# Worked Questions on a Nanobody Against a *Thermococcus* Nucleotidyltransferase

The target is a nucleotidyltransferase from *Thermococcus*, and the sequence shown may be one domain of it.

Target sequence: MKEKELIKETVVEVCRELGIGLEDIILFGSRARGDFRKDSDWDILIVTGRELSWRERLHLSGEIRKRLAKRGMPIDVLIISREKLDKLKNDPGYVYSYALSEGIRV

Starting binder, a nanobody (VHH), with both chains numbered sequentially: QVQLQESGGGSVQAGGSLTLSCAASGYTSSIILDGWFRQAPGKENEGVAAIFANLGTTTYADSVKGRFTISRDNAKDTVYLRMNSLKPEDTAIYYCASLENLLGGGGEYDYWGQGTQVTVSS

A model of the two together, with the target as the first chain:
Amino acid sequence: MKEKELIKETVVEVCRELGIGLEDIILFGSRARGDFRKDSDWDILIVTGRELSWRERLHLSGEIRKRLAKRGMPIDVLIISREKLDKLKNDPGYVYSYALSEGIRV
Amino acid sequence: QVQLQESGGGSVQAGGSLTLSCAASGYTSSIILDGWFRQAPGKENEGVAAIFANLGTTTYADSVKGRFTISRDNAKDTVYLRMNSLKPEDTAIYYCASLENLLGGGGEYDYWGQGTQVTVSS
Repeated sequence: MKEKELIKETVVEVCRELGIGLEDIILFGSRARGDFRKDSDWDILIVTGRELSWRERLHLSGEIRKRLAKRGMPIDVLIISREKLDKLKNDPGYVYSYALSEGIRV
Repeated sequence: QVQLQESGGGSVQAGGSLTLSCAASGYTSSIILDGWFRQAPGKENEGVAAIFANLGTTTYADSVKGRFTISRDNAKDTVYLRMNSLKPEDTAIYYCASLENLLGGGGEYDYWGQGTQVTVSS
């Protein structure tokens, strides 16, 4: 689908520009389930190879959101390292297990 | 400066109900993820429920599923935990936690409340 390709291209490009190791991009929520409305947000989980600093996370999420917003794609982004995701993926105090089980890898 | 304040704790008999509230103030952006955690005496902190604020997607620990409901009032910046059919095993200090959208939080919650005691007697 065109939108998934655009998300992938955008996330890959920004990660490369910022020197951030990208491991996975997971689309979840209504867009992954197929029960979305035209104005539904795109829910994205970005998995990085290492823990990012606070400033790196703000820069990565902000740039991706900005570029996709210019294309009419409002997104919500969660960013997590692979190591943290592995620790938290089964914790019901977080939604990561939902994103992993119901999401679509992009 | 973001502050989270829990309320609604107290003592009830088994089978009773309580609703916890977590009021947030001082946000510079929107909250994207809220969670409730609990710590019983002599036990480790455990996740109870979470809500992804944008879509209302929720998760629950198996031990509370069907009895507890997490919800959010975006206008009040308040998240709730409605607890029904309470059991003595639900006795714990309950904490809310929040992740602010612009900060990203490294995937873990940025802000934690001080906790509110829930005691369920048999």

Every structure and every outcome given here is computed by a model; none has been measured in an experiment.

## The far end of CDR3

Q: Trial 1 makes the substitution Tyr109Ser in the starting design, which serves as the first reference. True or false: relative to the reference, Tyr109Ser is predicted to favor binding to the target.

A: False; it is predicted to disfavor binding, and by a large margin, so the starting design remains the reference. In the reference, Tyr109 of the binder lies against the target's Gly93 and Tyr94. Its side chain hydrogen-bonds to the backbone of Gly93, and its own backbone bonds to Tyr94. The model cannot place Ser109 reliably, so there are no new contacts to compare. A plausible reason is the lost aromatic ring: serine keeps a hydroxyl but has little surface to lay on the target.

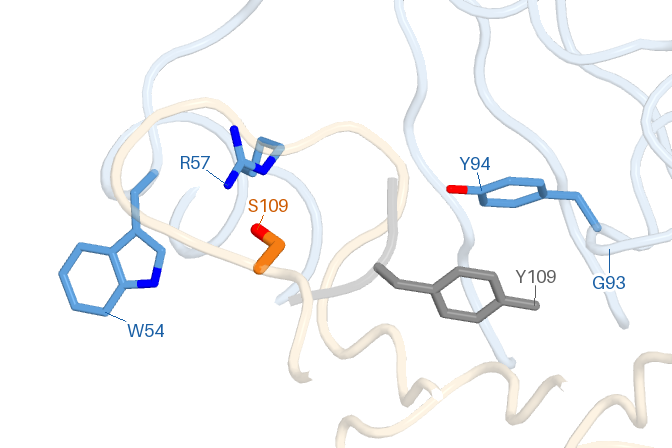
Close-up of Tyr109Ser laid onto the earlier design's pose, with the old side chain gray, the new one orange and the target's residues, including Gly93 and Tyr94, blue. These views use one predicted model apiece and draw its polar contacts as dashes; the discussion ignores those that don't recur across predictions.

## CDR2, alone and with the middle of CDR3

Q: Trial 2 makes the substitution Ile51Met in CDR2. With respect to the target, is the Ile51Met variant predicted to bind more tightly than the reference?

A: Yes, it is predicted to bind more tightly, and it becomes the new reference. The residue itself offers no explanation: Ile51 is only marginally near the target's Val95, and Met51 has no lasting contact. What changes is the pose. The binder's Gly47 gains a backbone hydrogen bond to the target's Asp91, and Leu55 now meets Phe28 and Tyr98. In exchange, Ala50 leaves Tyr94, and Phe52 leaves Phe28 and Asp43. Why methionine brings about this shift is not clear from the contacts.

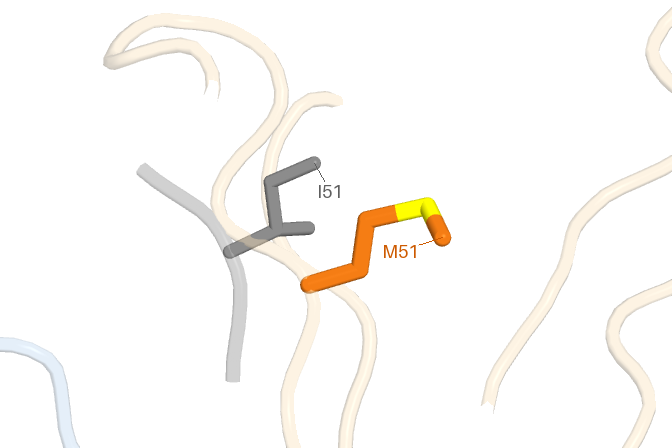
Close-up of Ile51Met, where no target residue is close enough to be drawn.

Q: Trial 3 combines Leu55Phe in CDR2 with Gly104Ile in CDR3. Evaluate how Leu55Phe/Gly104Ile is predicted to affect this binder compared with the reference.

A: It is predicted to outperform the reference, and both substitutions are carried forward. Leu55 touches the target's Phe28 and Tyr98; Phe55 touches those two and also Asp43, Leu78 and Val95. Gly104 has only a backbone hydrogen bond to Arg57, which Ile104 keeps while adding contact with Trp54 and Leu58. Both changes put more nonpolar surface on the target, a likely reason for the gain, but the trial cannot divide the credit between them.

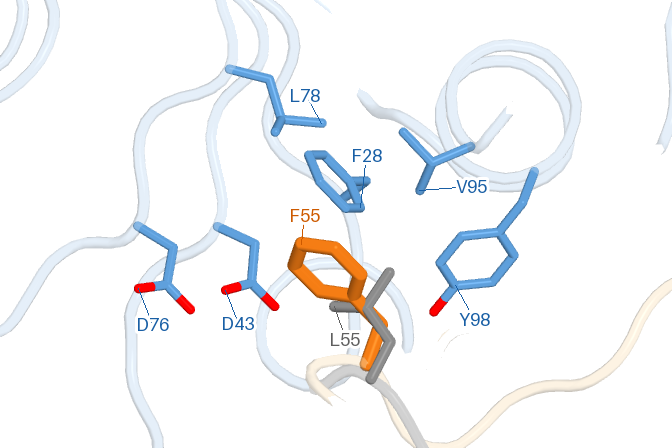
Close-up of Leu55Phe with the target's Phe28, Asp43, Asp76, Leu78, Val95 and Tyr98.

Q: Trial 4 combines Phe55Leu in CDR2 with Gly105Pro in CDR3. True or false: relative to the reference, Phe55Leu/Gly105Pro is predicted to favor binding to the target.

A: False; it is predicted to disfavor binding, and the reference stands. Leu55 keeps the target's Phe28 and Tyr98 but gives up Asp43, Leu78 and Val95. Gly105 hydrogen-bonds through its backbone to Arg57 and pairs backbone to backbone with Ile79. Pro105 loses both bonds, though it does rest against Arg57, Ser61 and Ile79. The added contact at 105 apparently does not make up for the combined losses, and the two substitutions cannot be separated.

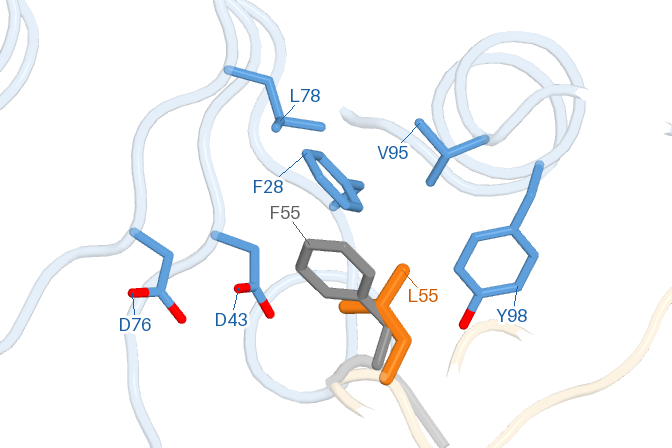
Close-up of Phe55Leu with the target's Phe28, Asp43, Asp76, Leu78, Val95 and Tyr98.

Q: Trial 5 makes the substitution Phe52Lys in CDR2. With respect to the target, is the Phe52Lys variant predicted to bind more tightly than the reference?

A: No; binding is predicted to be much weaker, and the reference is unchanged. Phe52 sits among the target's Gly93, Tyr94, Val95 and Tyr98. Lys52 leaves that group and forms salt bridges with Asp43 and Asp76. The pose moves too, costing Gly47 its backbone bond to Asp91 and Phe55 its contact with Phe28. Matching charge with charge looks sensible on paper, but here it probably cannot replace the aromatic contact it displaces.

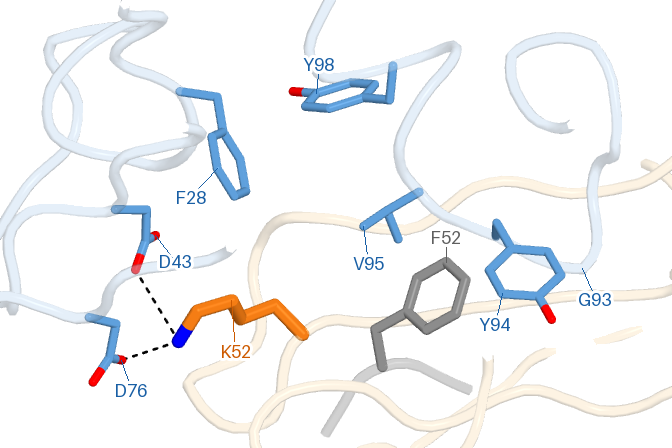
Close-up of Phe52Lys with the target's Phe28, Asp43, Asp76, Gly93, Tyr94, Val95 and Tyr98.

Q: Trial 6 makes the substitution Thr59Leu at the end of CDR2. Evaluate how Thr59Leu is predicted to affect this binder compared with the reference.

A: It is predicted to underperform the reference, which is kept. The side chain of Thr59 hydrogen-bonds to the backbone of the target's Pro92 and also rests against that residue. Leu59 still rests against Pro92 and adds Tyr98, but the hydrogen bond is gone. Leucine has no polar group in its side chain to make one, and that loss probably outweighs the extra nonpolar contact.

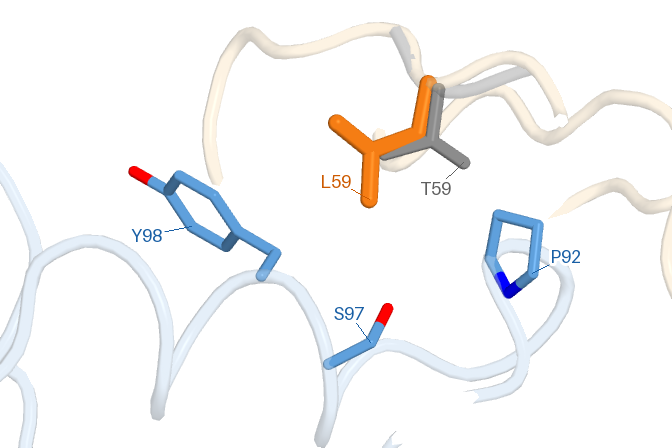
Close-up of Thr59Leu with the target's Pro92, Ser97 and Tyr98.

Q: Trial 7 makes the substitution Asn54Leu in CDR2. True or false: relative to the reference, Asn54Leu is predicted to favor binding to the target.

A: True; it is predicted to favor binding, and the variant becomes the new reference. The contacts do not explain this. Asn54 hydrogen-bonds to the target's Asp76, whereas Leu54 only grazes that residue. Elsewhere, Phe55 loses Leu78 and Tyr109 loses Gly93 as a packing partner, and no new contact appears in return. The result does suggest that the bond to Asp76 is worth little in this design.

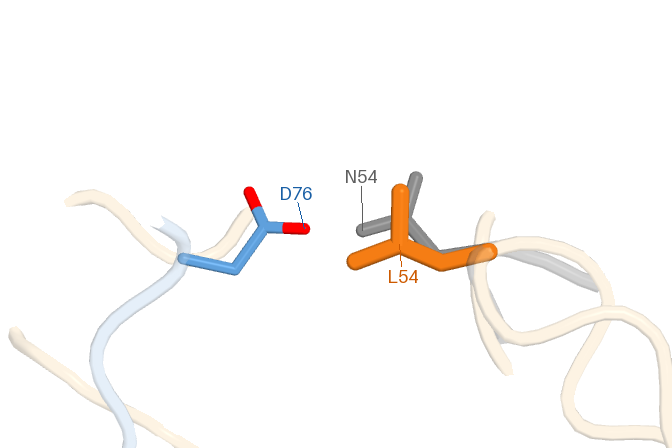
Close-up of Asn54Leu with the target's Asp76.

Q: Trial 8 makes the substitution Phe55Val in CDR2. With respect to the target, is the Phe55Val variant predicted to bind more tightly than the reference?

A: No; binding is predicted to be much weaker, and Phe55 stays. Phe55 reaches the target's Phe28, Asp43, Val95 and Tyr98, while Val55 reaches only Asp43. The pose shifts as well: Phe52 leaves Gly93 and Tyr94 for Phe28 and Asp76, and Gly47 loses its backbone bond to Asp91. Since this is a single substitution, the drop belongs to position 55. Valine is probably too small to span the surface that phenylalanine covers.

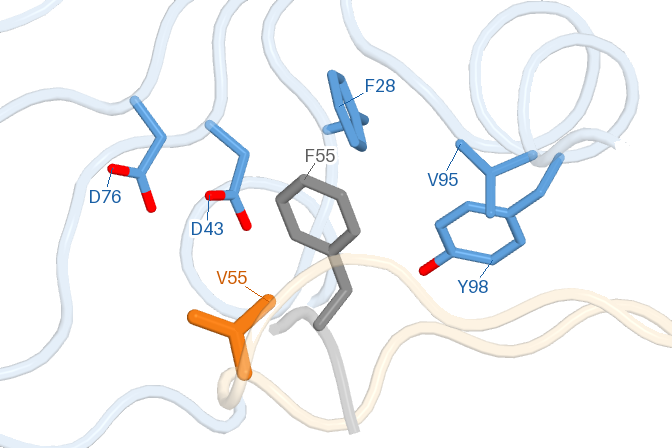
Close-up of Phe55Val with the target's Phe28, Asp43, Asp76, Val95 and Tyr98.

Q: Trial 9 combines Phe55Leu in CDR2 with Gly105Ser in CDR3. Evaluate how Phe55Leu/Gly105Ser is predicted to affect this binder compared with the reference.

A: It is predicted to underperform the reference by a large margin, so neither substitution is kept. Leu55 holds on to the target's Phe28 and Tyr98 but loses Asp43 and Val95. Ser105 loses the backbone bonds to Arg57 and Ile79. Leu103 of the binder gains contact with Ser61 and Ile79 and a backbone bond to Arg57, yet Phe52 loses Gly93 and Tyr98. Reduced contact from CDR2 and lost backbone bonding in CDR3 may both contribute; the trial does not say which matters more.

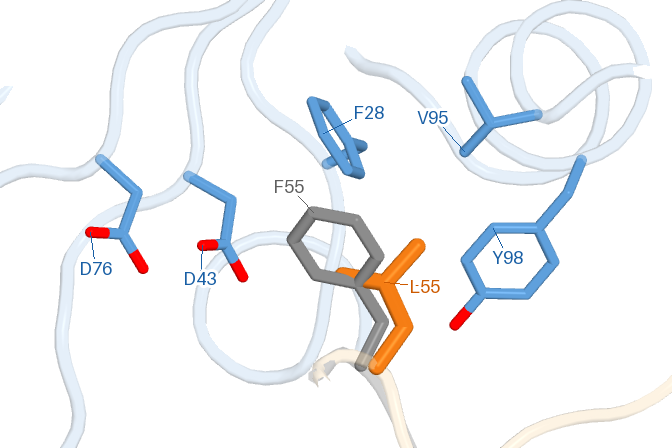
Close-up of Phe55Leu with the target's Phe28, Asp43, Asp76, Val95 and Tyr98.

## The body of CDR3

Q: Trial 10 combines Leu102Ala and Gly106Asn. True or false: relative to the reference, Leu102Ala/Gly106Asn is predicted to favor binding to the target.

A: False; it is predicted to disfavor binding strongly, and the reference stands. Leu102 lies against the target's Asp76 and Leu78, and the much smaller Ala102 has no lasting contact. Asn106 comes near more target residues than Gly106 does, among them Glu51 and Lys84, but only loosely. Nearby, Gly105 loses its backbone pairing with Ile79, and Glu108 its backbone bond to Tyr96. The lost nonpolar bulk at 102 is one likely factor, though Asn106 may share the blame.

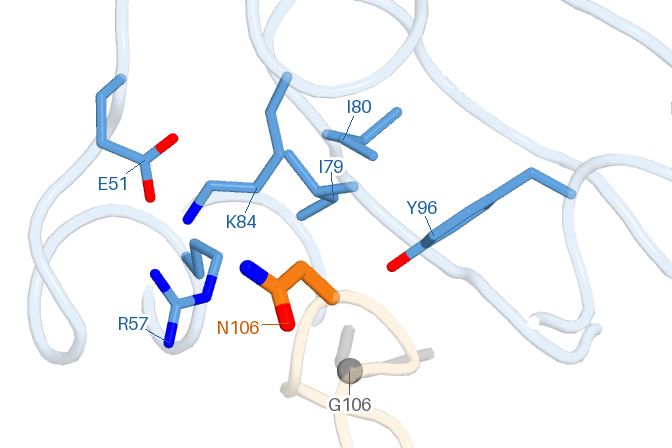
Close-up of Gly106Asn with the target's Glu51, Arg57, Ile79, Ile80, Lys84 and Tyr96.

Q: Trial 11 combines Leu102Phe and Gly105Ala. With respect to the target, is the Leu102Phe/Gly105Ala variant predicted to bind more tightly than the reference?

A: No; binding is predicted to be weaker, and the reference is retained. Phe102 keeps the target's Leu78 but drops Asp76. Ala105 loses both backbone bonds, to Arg57 and to Ile79, and Ile104 loses Leu58. Even alanine's single methyl group accompanies the loss of bonding at 105, which hints that this spot has little room for a side chain. The effect of Phe102 alone remains unknown.

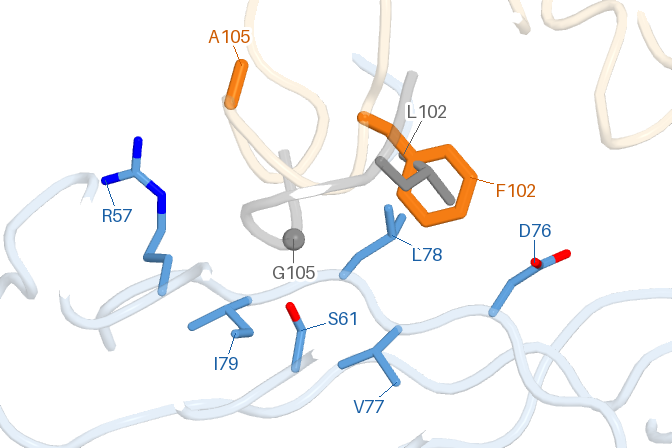
Close-up of Leu102Phe/Gly105Ala with the target's Arg57, Ser61, Asp76, Val77, Leu78 and Ile79.

Q: Trial 12 makes the substitution Tyr109Arg. Evaluate how Tyr109Arg is predicted to affect this binder compared with the reference.

A: It is predicted to underperform the reference by a large margin, and Tyr109 stays. In the reference, its side chain bonds to the backbone of the target's Gly93 and rests against Tyr94. Arg109 cannot be placed with confidence, so its contacts are unknown. Arginine is long and can hydrogen-bond but has no aromatic ring, so the ring is again a plausible part of what is missed.

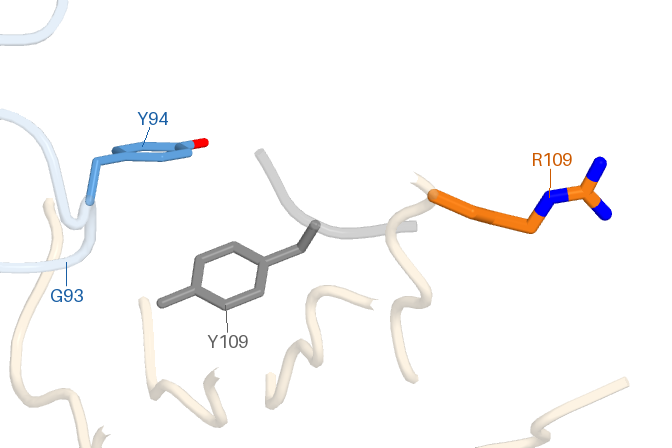
Close-up of Tyr109Arg laid onto the earlier design's pose, with the target's Gly93 and Tyr94.

## CDR2 and CDR3 changed together

Q: Trial 13 combines Phe55Lys in CDR2 with Ile104Trp in CDR3. True or false: relative to the reference, Phe55Lys/Ile104Trp is predicted to favor binding to the target.

A: False; it is predicted to disfavor binding strongly, and the reference does not change. Lys55 forms salt bridges with the target's Asp43 and Asp76 but gives up Phe28, Val95 and Tyr98. Trp104 keeps Trp54 and the backbone bond to Arg57, yet loses its contact with Leu58. The pose shifts, and Phe52 leaves Gly93 and Tyr94. Trading nonpolar contact for charge pairing at 55 is a likely cost, but Trp104 could also contribute.

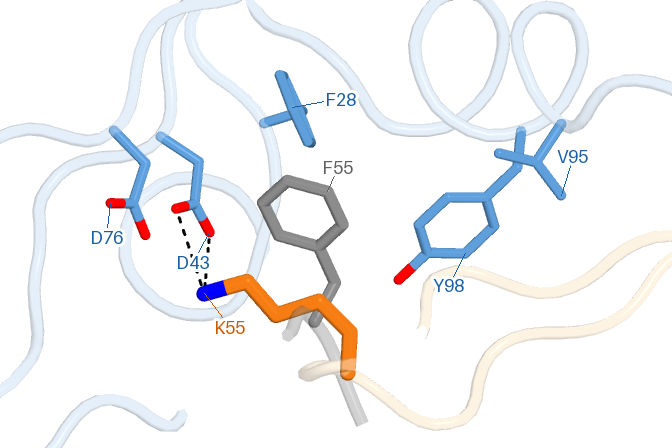
Close-up of Phe55Lys with the target's Phe28, Asp43, Asp76, Val95 and Tyr98.

Q: Trial 14 combines Thr59Ile in CDR2 with Ile104Ser in CDR3. With respect to the target, is the Thr59Ile/Ile104Ser variant predicted to bind more tightly than the reference?

A: No; binding is predicted to be much weaker, and both original residues are kept. Neither new residue has a dependable modelled position. What is at stake is clear from the reference: Thr59's side-chain bond to the backbone of the target's Pro92, and Ile104's contact with Trp54, Arg57 and Leu58. Isoleucine cannot make the first, and small, polar serine is poorly suited to the second. How much each contributes is not resolved.

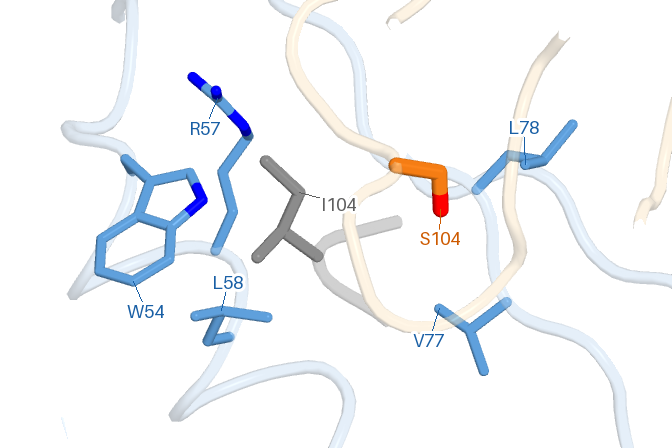
Close-up of Ile104Ser with the target's Trp54, Arg57, Leu58, Val77 and Leu78.

## The CDR3 leucines and glycines

Q: Trial 15 combines Leu102Met and Leu103Phe. Evaluate how Leu102Met/Leu103Phe is predicted to affect this binder compared with the reference.

A: It is predicted to underperform the reference, which stays in place. Leu102 touches the target's Asp76 and Leu78, and Leu103 touches Leu58; neither replacement keeps a lasting contact. The neighbors suffer too, as Ile104 and Gly105 lose their backbone bonds to Arg57. Both new side chains are nonpolar, so greasiness alone is evidently not enough. Their size or shape may fit this stretch poorly.

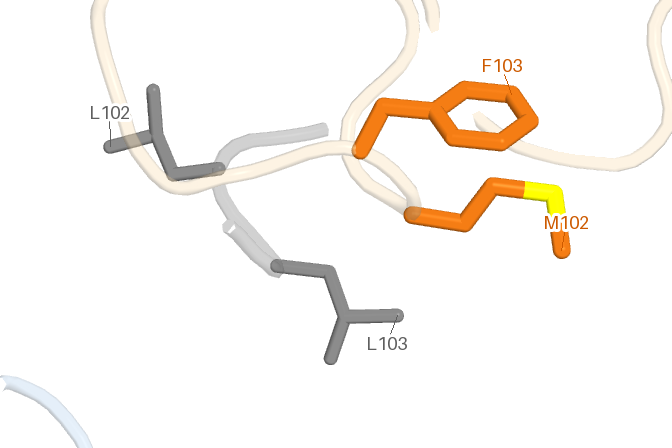
Close-up of Leu102Met/Leu103Phe, with the old binder laid onto the new pose and no target residue close enough to be drawn.

Q: Trial 16 combines Leu102Val and Gly105Asp. True or false: relative to the reference, Leu102Val/Gly105Asp is predicted to favor binding to the target.

A: False; it is predicted to disfavor binding, and the reference holds. Val102 has no lasting contact with the target. Asp105 carries a charge opposite to that of the target's Arg57, but it only skims that residue and loses the backbone bonds to Arg57 and Ile79. Glu108 also loses its contacts with Lys84 and Tyr96, along with its backbone bond to Tyr96. The lost backbone bonding is a probable factor, with Val102 a possible second.

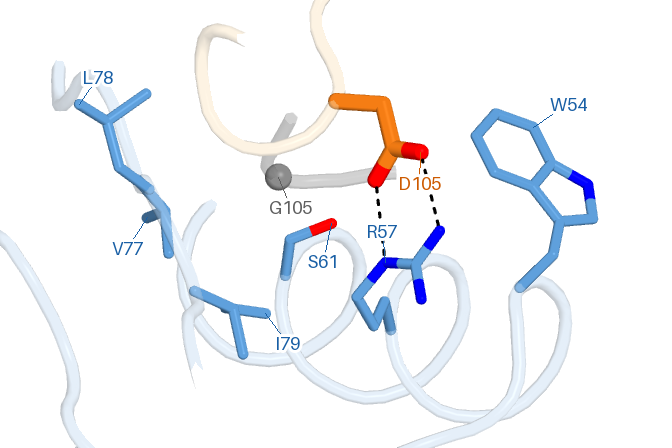
Close-up of Gly105Asp with the target's Trp54, Arg57, Ser61, Val77, Leu78 and Ile79.

Q: Trial 17 makes the substitution Gly106Tyr. With respect to the target, is the Gly106Tyr variant predicted to bind more tightly than the reference?

A: No, binding is predicted to be essentially unchanged, and the reference keeps its glycine. Both Gly106 and Tyr106 are only loosely near the target's Arg57 and Tyr96. Ile104 loses its backbone bond to Arg57, while Glu108 exchanges a backbone bond to Tyr96 for one from its side chain. The large new ring finds no firm partner, which may be why it adds nothing.

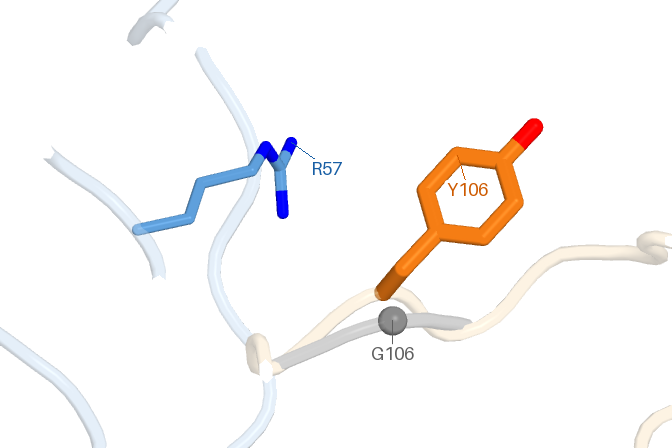
Close-up of Gly106Tyr with the target's Arg57.

Q: Trial 18 combines Leu102Lys and Gly107Ser. Evaluate how Leu102Lys/Gly107Ser is predicted to affect this binder compared with the reference.

A: It is predicted to underperform the reference by a large margin, and it is not carried forward. Lys102 loses the target's Asp76 and Leu78. Ser107 gains a backbone bond to Tyr96, but Glu108 loses its own bond to that residue and Gly105 its pairing with Ile79. A charged side chain is a poor stand-in for leucine beside Leu78, a likely part of the cost, though Ser107 is not cleared.

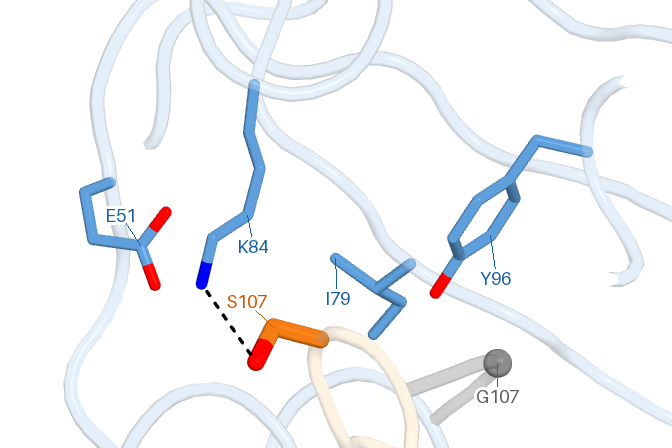
Close-up of Gly107Ser, with the old binder laid onto the new pose and the target's Glu51, Ile79, Lys84 and Tyr96.

## What this target wants from a binder

The best design overall is the one from trial 7, carrying Met51, Leu54, Phe55 and Ile104. It is predicted to bind far better than the starting design.

Final binder sequence: QVQLQESGGGSVQAGGSLTLSCAASGYTSSIILDGWFRQAPGKENEGVAAMFALFGTTTYADSVKGRFTISRDNAKDTVYLRMNSLKPEDTAIYYCASLENLLIGGGEYDYWGQGTQVTVSS

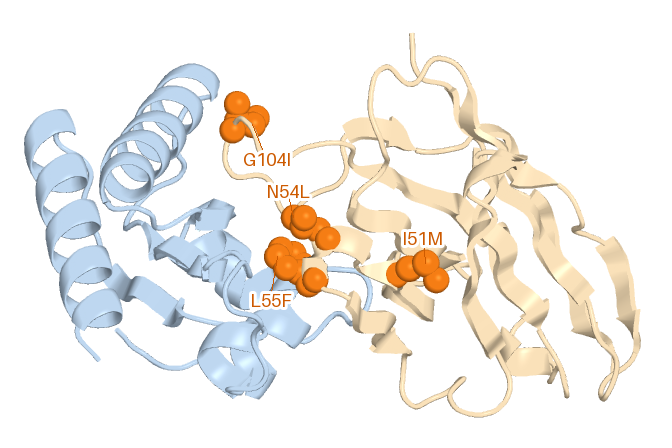
The whole final complex, with the target pale blue, the binder pale orange and the side chains that differ from the start shown as orange spheres.

The predictions favor large aromatic side chains in CDR2 against the target's nonpolar patch of Phe28, Val95 and Tyr98. Phe52 and Phe55 fill this role. Lysine at 52 and valine at 55 each rank far lower on their own; leucine and lysine at 55 also rank lower, but only alongside other changes. Salt bridges to Asp43 and Asp76 do not rescue either lysine variant.

At 59, they favor a side chain that can hydrogen-bond to the backbone of Pro92. Threonine does so; leucine ranks lower alone, and isoleucine far lower in a pair. At 109 they favor tyrosine, since serine and arginine each rank far lower. At 54, leucine is preferred to asparagine, and at 51 methionine to isoleucine, though the contacts explain neither preference.

In CDR3, the evidence is mostly from paired substitutions and deserves more caution. Glycine looks best at 105: proline, serine, alanine and aspartate all lose its backbone bonds to Arg57 and Ile79, and all rank lower. Leucine looks best at 102, where five replacements rank lower, each with a partner. Ile104 suits the ground near Trp54 and Leu58, but its own contribution is never isolated. Position 106 tolerates tyrosine without benefit.

What the predictions advise against is giving up nonpolar contact for charge, or adding side chains where a glycine backbone is already bonded to the target.